# Reading antibody mutations against a response regulator receiver protein

An arginine sits in a loop just past a helix of the target, a response regulator receiver protein. It offers a binder a positive charge, hydrogen bond donors and a long side chain to lie against.

Target sequence: MQTIILYIGRDTEITVVMNRLLNARPEWKGICVCLDEEAVAICKAQHIDLVLLGNGIDHEAEKALKVSLLELRPGLKIIQHYGGGSGLLYGEIMTALHQV

Starting antibody Fv: VH: QVQLQESGPGLVKPSQTLSLTCSFSGFSLSTSKSGVGWIRQPSGKGLEWLAHIWSRDYKSYNPSLKSRLTISKDTSKNQVSLKITSVTAADTAVYFCARANILQDSIDSWGQGTLVTVSS VL: DIQMTQSTSSLSASVGDRVTITCRASQSIDDFLNWYQQKPGKAVKLLIYWASTLQSGVPSRFSGSGSGTDYTLTISSLQQEDFATYFCQQNFSAPLTFGQGTKLEIK

Structure prediction before any mutation:
Amino acid sequence: MQTIILYIGRDTEITVVMNRLLNARPEWKGICVCLDEEAVAICKAQHIDLVLLGNGIDHEAEKALKVSLLELRPGLKIIQHYGGGSGLLYGEIMTALHQV
Amino acid sequence: QVQLQESGPGLVKPSQTLSLTCSFSGFSLSTSKSGVGWIRQPSGKGLEWLAHIWSRDYKSYNPSLKSRLTISKDTSKNQVSLKITSVTAADTAVYFCARANILQDSIDSWGQGTLVTVSS
Amino acid sequence: DIQMTQSTSSLSASVGDRVTITCRASQSIDDFLNWYQQKPGKAVKLLIYWASTLQSGVPSRFSGSGSGTDYTLTISSLQQEDFATYFCQQNFSAPLTFGQGTKLEIK
């Protein structure tokens, strides 16, 4: 029913805002974490439709996360969230989910 | 305290490239919490969003103008620039730079604007 | 693109009046709606974000309400300094779009 979106960040204030934005629509369920081990545990325990990698994740951590998450869930859609307000986030998510 | 100031040429001839600079203080584009954008207002008309730029050089453009717009930043100088190519009289407007506050999902601080006139 | 319509382009009122300015979106924007005040020669000022949250430093006589497609800015007791043009703006979907404005004139 709901599209399940996991946001992995580094900044707790941004993560609170992302939680609001990703849960503002009834068709979405947002899960937001700042620890990579929590993200891996969530992907192991349940289905995730899309992963958003936060702006503050450095290149080496990003590479390691992609390897770990794709080993658990081959075909998992993982994109970098570039920042921006709610209108730009919606566009990023819809593009990733539908590749229109 | 957040402050932004636009700087531009005042007058530009048709078909030339319009270049604008925003100088700001009180925040940095090195963090993921703020962006800087450009909004314009033709005389007696409404506001039109042009572009925003954020940390890590992420950019977003109004699709109707995207082919003519280039936004860029110099984080060390606290400056953002906008270029608009192939200008016409329709590009005559007051141009504002403004901070996008990601935590509020708003445009929370604006410059006073600079008038640019496109005329022969 | 989401069109934002402010049905009243100009409004006259007296100091002390309660003033209501309306804004309609062409589709539901789920409270991703901001209000701004513009005075000649001054920087545009954010008043309200997320439809109803008052920006720090904005007088409490300003309030926002509404949902879905219909949103309202209210000034509970109009002051002389509230003479300005007021714009709504949606942040639900790019391109970010503004209403055409409502000019508030003091009688």

That arginine is R25. Target residues have no prefix, while H: and L: mark the binder's heavy and light chains, each numbered sequentially rather than by an antibody scheme. All structures and outcomes here are computed predictions, untested by experiment. Each variant is built on and compared with the reference, the best design so far.

## L:F92->S

Q: What does L:F92->S do in CDR-L3?

A: Predicted affinity increases, and this variant becomes the reference. Phenylalanine only rests against R25, whereas serine hydrogen bonds to it through both backbone and side chain, which probably suits the arginine better. Elsewhere, L:D30 gains a salt bridge with R25, and H:R56 and H:Y58 gain hydrogen bonds to Y82 and E92, respectively.

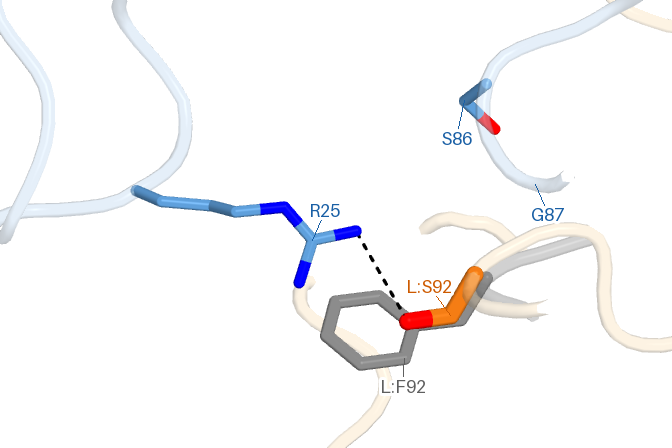
L:F92->S near R25, S86 and G87, with the old side chain gray, the new one orange and target residues blue. Dashes in these pictures mark polar contacts in a single prediction; the description keeps to bonds found in a majority of the models.

## L:N91->S

Q: How does the neighboring mutation L:N91->S fare?

A: It comes out far behind in the prediction and is set aside. Asparagine touches G85 and hydrogen bonds to the G87 backbone, while its own backbone bonds to S86 and G87. The variant cannot be placed reliably on the target, so there are no new contacts to explain the drop.

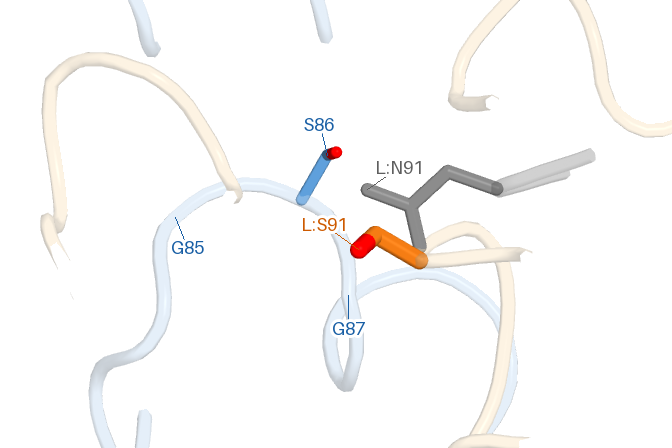
L:N91->S beside G85, S86 and G87.

## L:D30->Y

Q: What follows when L:D30->Y trades a charge for a ring in CDR-L1?

A: The calculation favors it, and tyrosine joins the reference. The salt bridge with R25 gives way to packing against both R25 and P26. Covering this loop may be worth more than a charge pair that must compete with water.

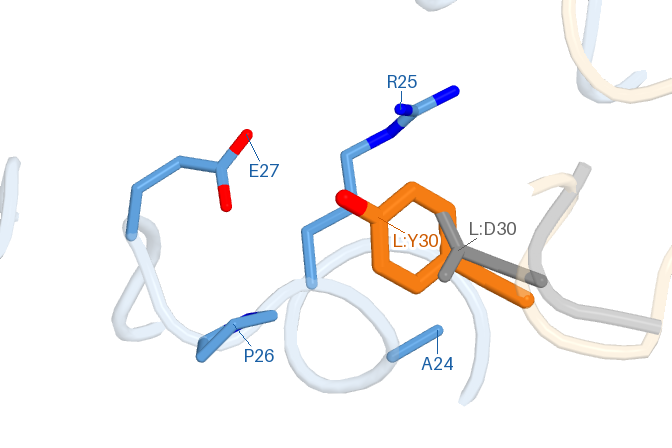
L:D30->Y with A24, R25, P26 and E27.

## H:S55->T

Q: Does the added methyl group of H:S55->T matter in CDR-H2?

A: Predicted affinity holds about level, so serine stays. Its hydrogen bond to N55 disappears, and threonine only grazes N55 and Y82. That bond seems to contribute little.

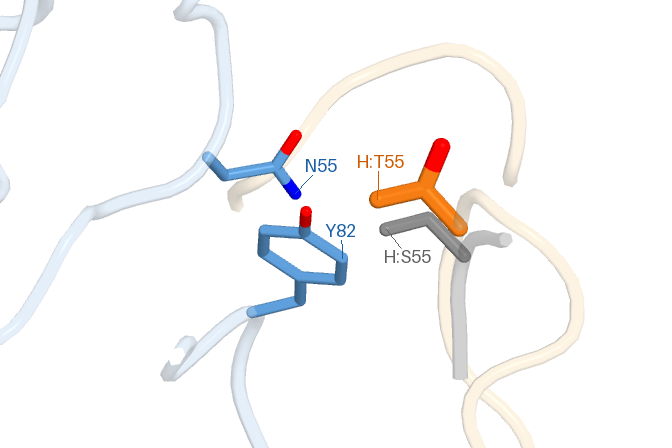
H:S55->T near N55 and Y82.

## L:Y30->F

Q: What happens when L:Y30->F removes the hydroxyl?

A: The prediction is essentially a tie, and the reference keeps tyrosine. Both rings lie against R25 and P26, suggesting that the ring does the work and the hydroxyl is optional.

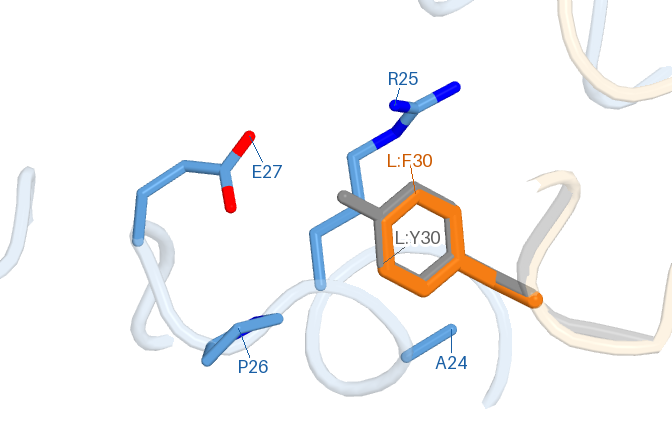
L:Y30->F alongside target residues A24 to E27.

## L:Y30->R

Q: And what about L:Y30->R at the same position?

A: Predicted affinity decreases sharply, so tyrosine remains. Arginine still reaches R25 and P26, but brings its positive charge close to that of R25, making repulsion a likely cause. H:L103 also loses contact with V17.

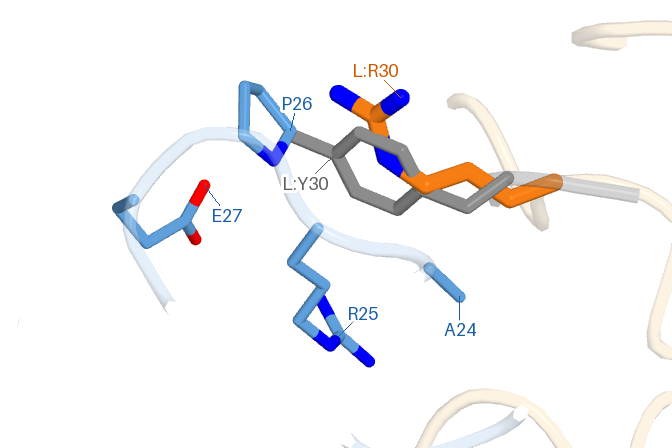
L:Y30->R with A24, R25, P26 and E27.

## H:R56->F

Q: How does CDR-H2 respond to H:R56->F?

A: The calculation has no clear preference, and the reference stands. A hydrogen bond to the N55 backbone is replaced by packing against that residue. H:S32 and H:S55 lose their contacts with N55, and H:W54 parts from G83, so this patch appears to tolerate rearrangement.

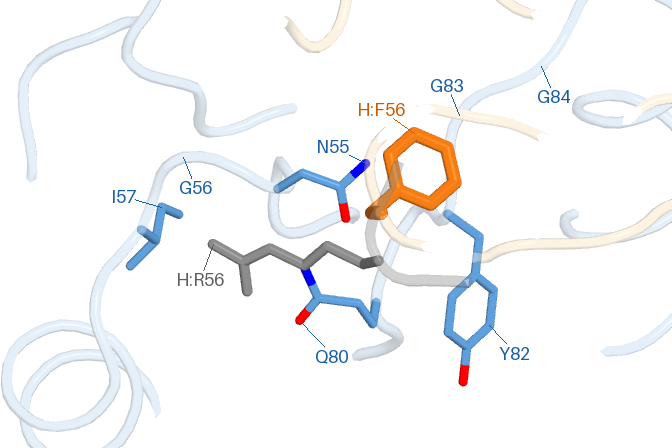
H:R56->F among target residues including N55, I57 and Y82.

## L:S92->N

Q: What does an amide bring in L:S92->N?

A: Predicted affinity hardly moves, and serine is retained. Asparagine makes the same backbone and side-chain hydrogen bonds to R25, so either neutral polar residue seems to serve. L:S93 also picks up contact with Y90.

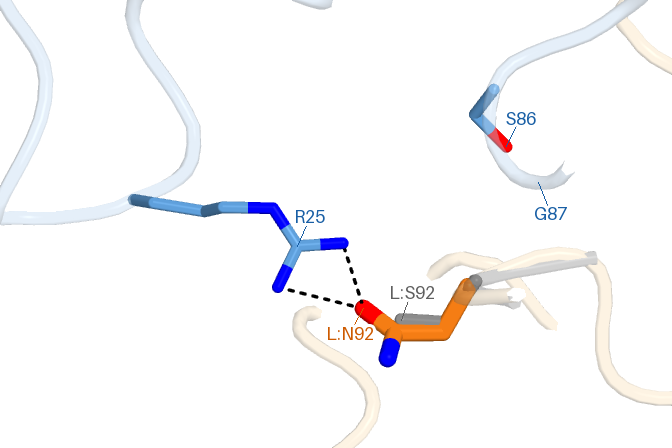
L:S92->N near R25, S86 and G87.

## H:S32->R

Q: Where does H:S32->R, in CDR-H1, leave the design?

A: About even in the prediction, so it is not carried forward. Arginine keeps serine's contact with N55 and adds a hydrogen bond to that residue's backbone, while L:W50 reaches V17. The cost of ordering a flexible side chain may cancel these gains.

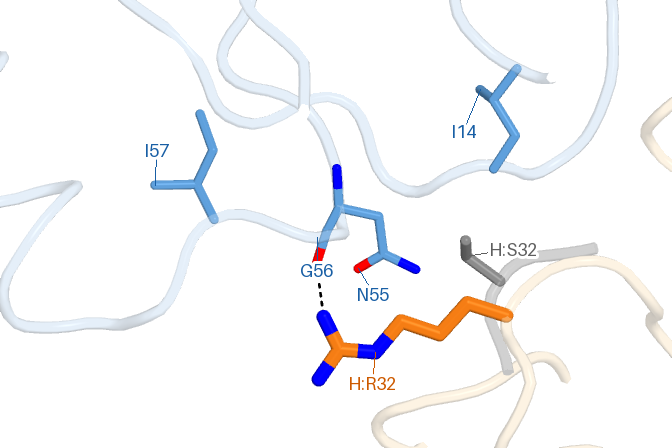
H:S32->R with I14, N55, G56 and I57.

## H:Y58->L and L:F32->N

Q: What if H:Y58->L in CDR-H2 and L:F32->N in CDR-L1 come together?

A: Predicted affinity is about the same, and neither is kept. H:L58 exchanges tyrosine's hydrogen bond to E92 for packing against G83 and L88. L:F32 lies against L21, A24 and S86, whereas L:N32 merely brushes L21 and S86. Meanwhile, L:Y30 gains contact with A24 and H:W54 loses G83. Gains may offset losses, but the two mutations cannot be judged separately.

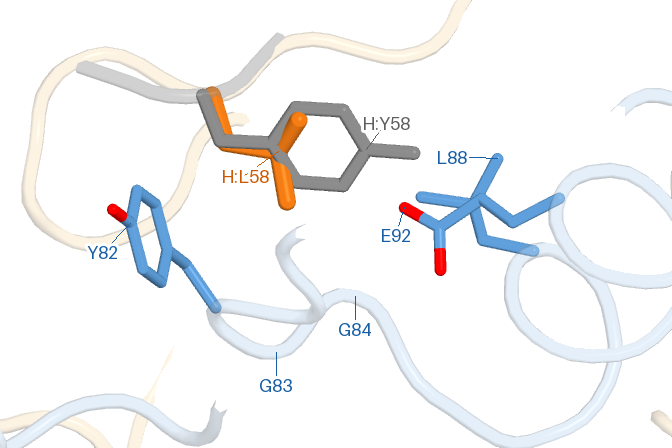
H:Y58->L near Y82, G83, G84, L88 and E92.

## H:S60->G and L:S92->R

Q: How does H:S60->G in CDR-H2 combine with L:S92->R?

A: The pair is disfavored by the calculation and dropped. Glycine gives up most of serine's contact with L88. L:R92 touches R25 without the former hydrogen bonds and sets like charges close together, while L:N91 loses its side-chain bond to G87. Repulsion is plausible, though either mutation could be responsible.

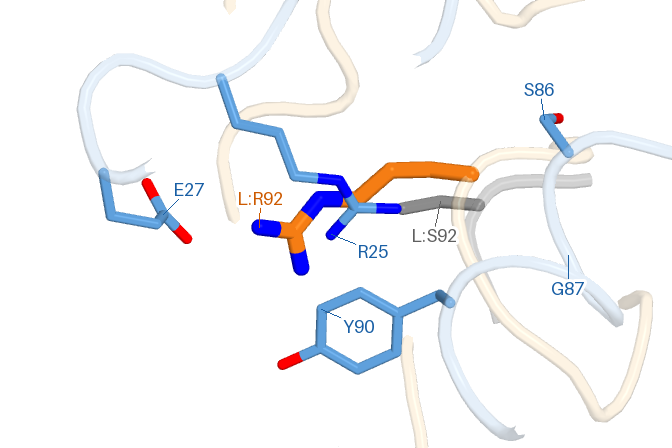
L:S92->R with R25, E27, S86, G87 and Y90.

## H:K33->R and H:L103->R

Q: What comes of H:K33->R in CDR-H1 with H:L103->R in CDR-H3?

A: The variant falls far behind in the prediction, leaving the reference unchanged. H:K33 forms salt bridges with D11 and E13, but H:R33 keeps only the one with D11. H:R103 pairs with E13 instead, giving up leucine's packing along E13, I14 and V17. The L:N91 side-chain bond to G87 also goes. Uncovering a hydrophobic helix surface may be costly, although neither mutation is tested alone.

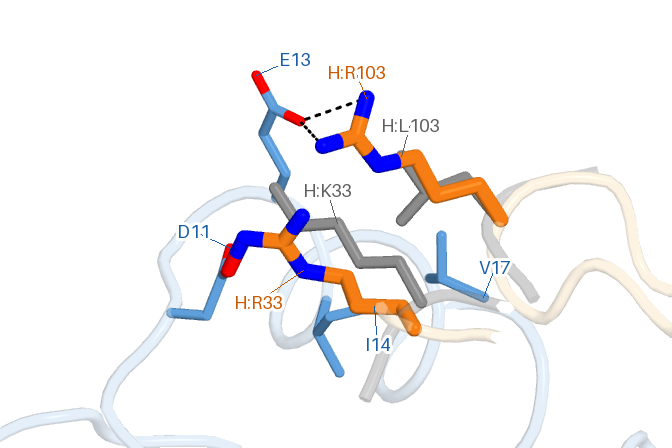
H:K33->R and H:L103->R beside D11, E13, I14 and V17.

## L:S92->F

Q: With L:Y30 now present, what does the reversal L:S92->F do?

A: Predicted affinity decreases, and serine stays. Packing replaces the hydrogen bonds to R25, H:L103 loses V17, and the L:N91 side chain lets go of G87. This again suggests that hydrogen bonding suits the position better than bulk.

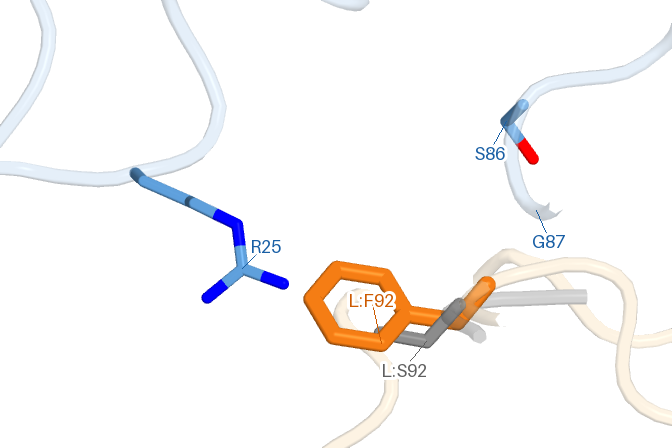
L:S92->F near R25, S86 and G87.

## H:Y58->H

Q: Does the smaller ring of H:Y58->H make a difference?

A: The calculation rates the two about equally, so tyrosine remains. Histidine preserves the hydrogen bond to E92 and rests against Y82, apparently filling much the same role.

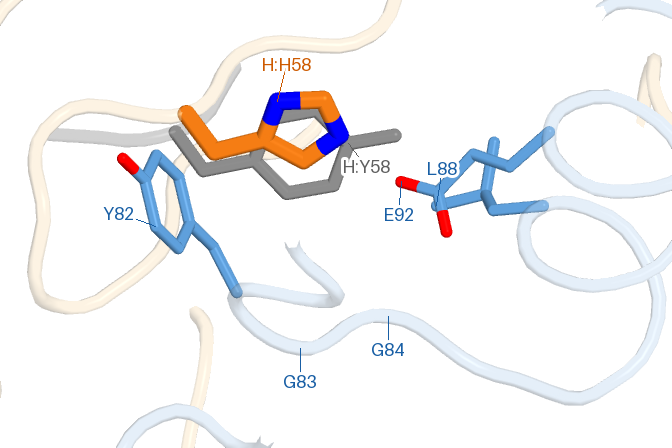
H:Y58->H with Y82, G83, G84, L88 and E92.

## L:N91->S and L:S93->I

Q: What happens in CDR-L3 when L:N91->S is paired with L:S93->I?

A: The pair comes out ahead in the prediction, and both mutations enter the reference. L:S91 keeps the backbone hydrogen bonds to S86 and G87, though asparagine's side-chain bond is gone. Where L:S93 only skims G87 and Y90, isoleucine settles against Y90. L:Y30 also gains A24 and L:W50 gains V17, while H:W54 loses G83.

Since L:N91->S alone is strongly disfavored on an earlier reference, hydrophobic contact with Y90 may be what compensates. However, L:S93->I is not tested alone, and that earlier reference also lacks L:Y30.

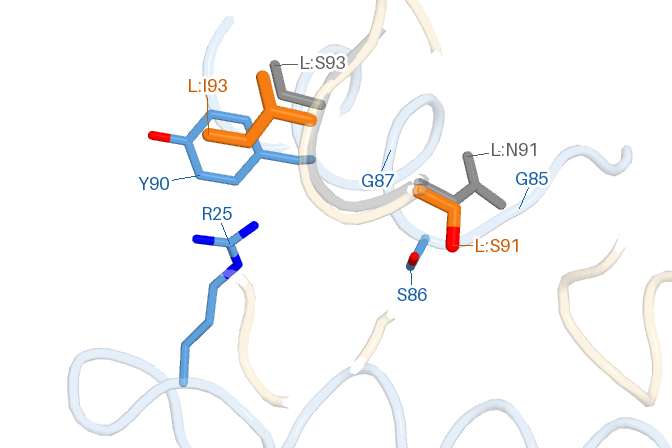
L:N91->S and L:S93->I near R25, G85, S86, G87 and Y90.

## L:Y30->W

Q: How does the larger ring of L:Y30->W compare?

A: The calculation disfavors it, and tyrosine is kept. Tryptophan still meets R25 and P26 but loses A24, perhaps because its shape fits the end of the helix less closely.

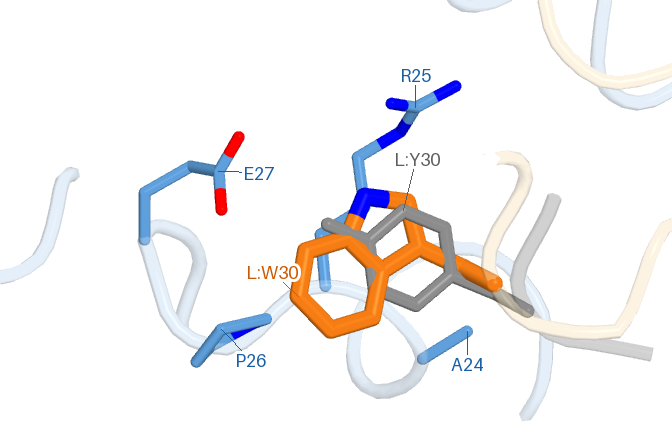
L:Y30->W alongside A24, R25, P26 and E27.

## What the target wants from a binder

The best design overall carries L:D30->Y, L:N91->S, L:F92->S and L:S93->I. It comes out far ahead of the start in the prediction, with moderate confidence in its modelled interface.

Final sequence: VH: QVQLQESGPGLVKPSQTLSLTCSFSGFSLSTSKSGVGWIRQPSGKGLEWLAHIWSRDYKSYNPSLKSRLTISKDTSKNQVSLKITSVTAADTAVYFCARANILQDSIDSWGQGTLVTVSS VL: DIQMTQSTSSLSASVGDRVTITCRASQSIYDFLNWYQQKPGKAVKLLIYWASTLQSGVPSRFSGSGSGTDYTLTISSLQQEDFATYFCQQSSIAPLTFGQGTKLEIK

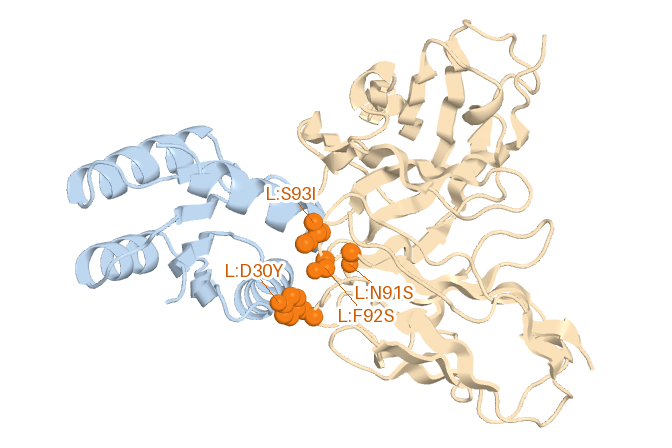
The final complex, with the target pale blue, the binder pale orange and side chains that differ from the start as orange spheres.

Around R25, the predictions favor tyrosine or phenylalanine at L:30 and a neutral hydrogen bonding residue, serine or asparagine, at L:92. Along S86 and G87, the favored design relies on backbone hydrogen bonds from L:S91 and L:A94, joined by H:D105 at S86. Serine at L:91 is favored only in the variant that also sets hydrophobic L:I93 against Y90.

On the heavy chain, the predictions favor keeping H:K33 at acidic D11 and E13 together with H:L103 against I14 and V17. Positions H:32, H:55, H:56 and H:58 tolerate the mutations tried, without a predicted gain.

The calculation argues against arginine or tryptophan at L:30, phenylalanine at L:92, arginine at L:92 combined with glycine at H:60, and paired arginines at H:33 and H:103.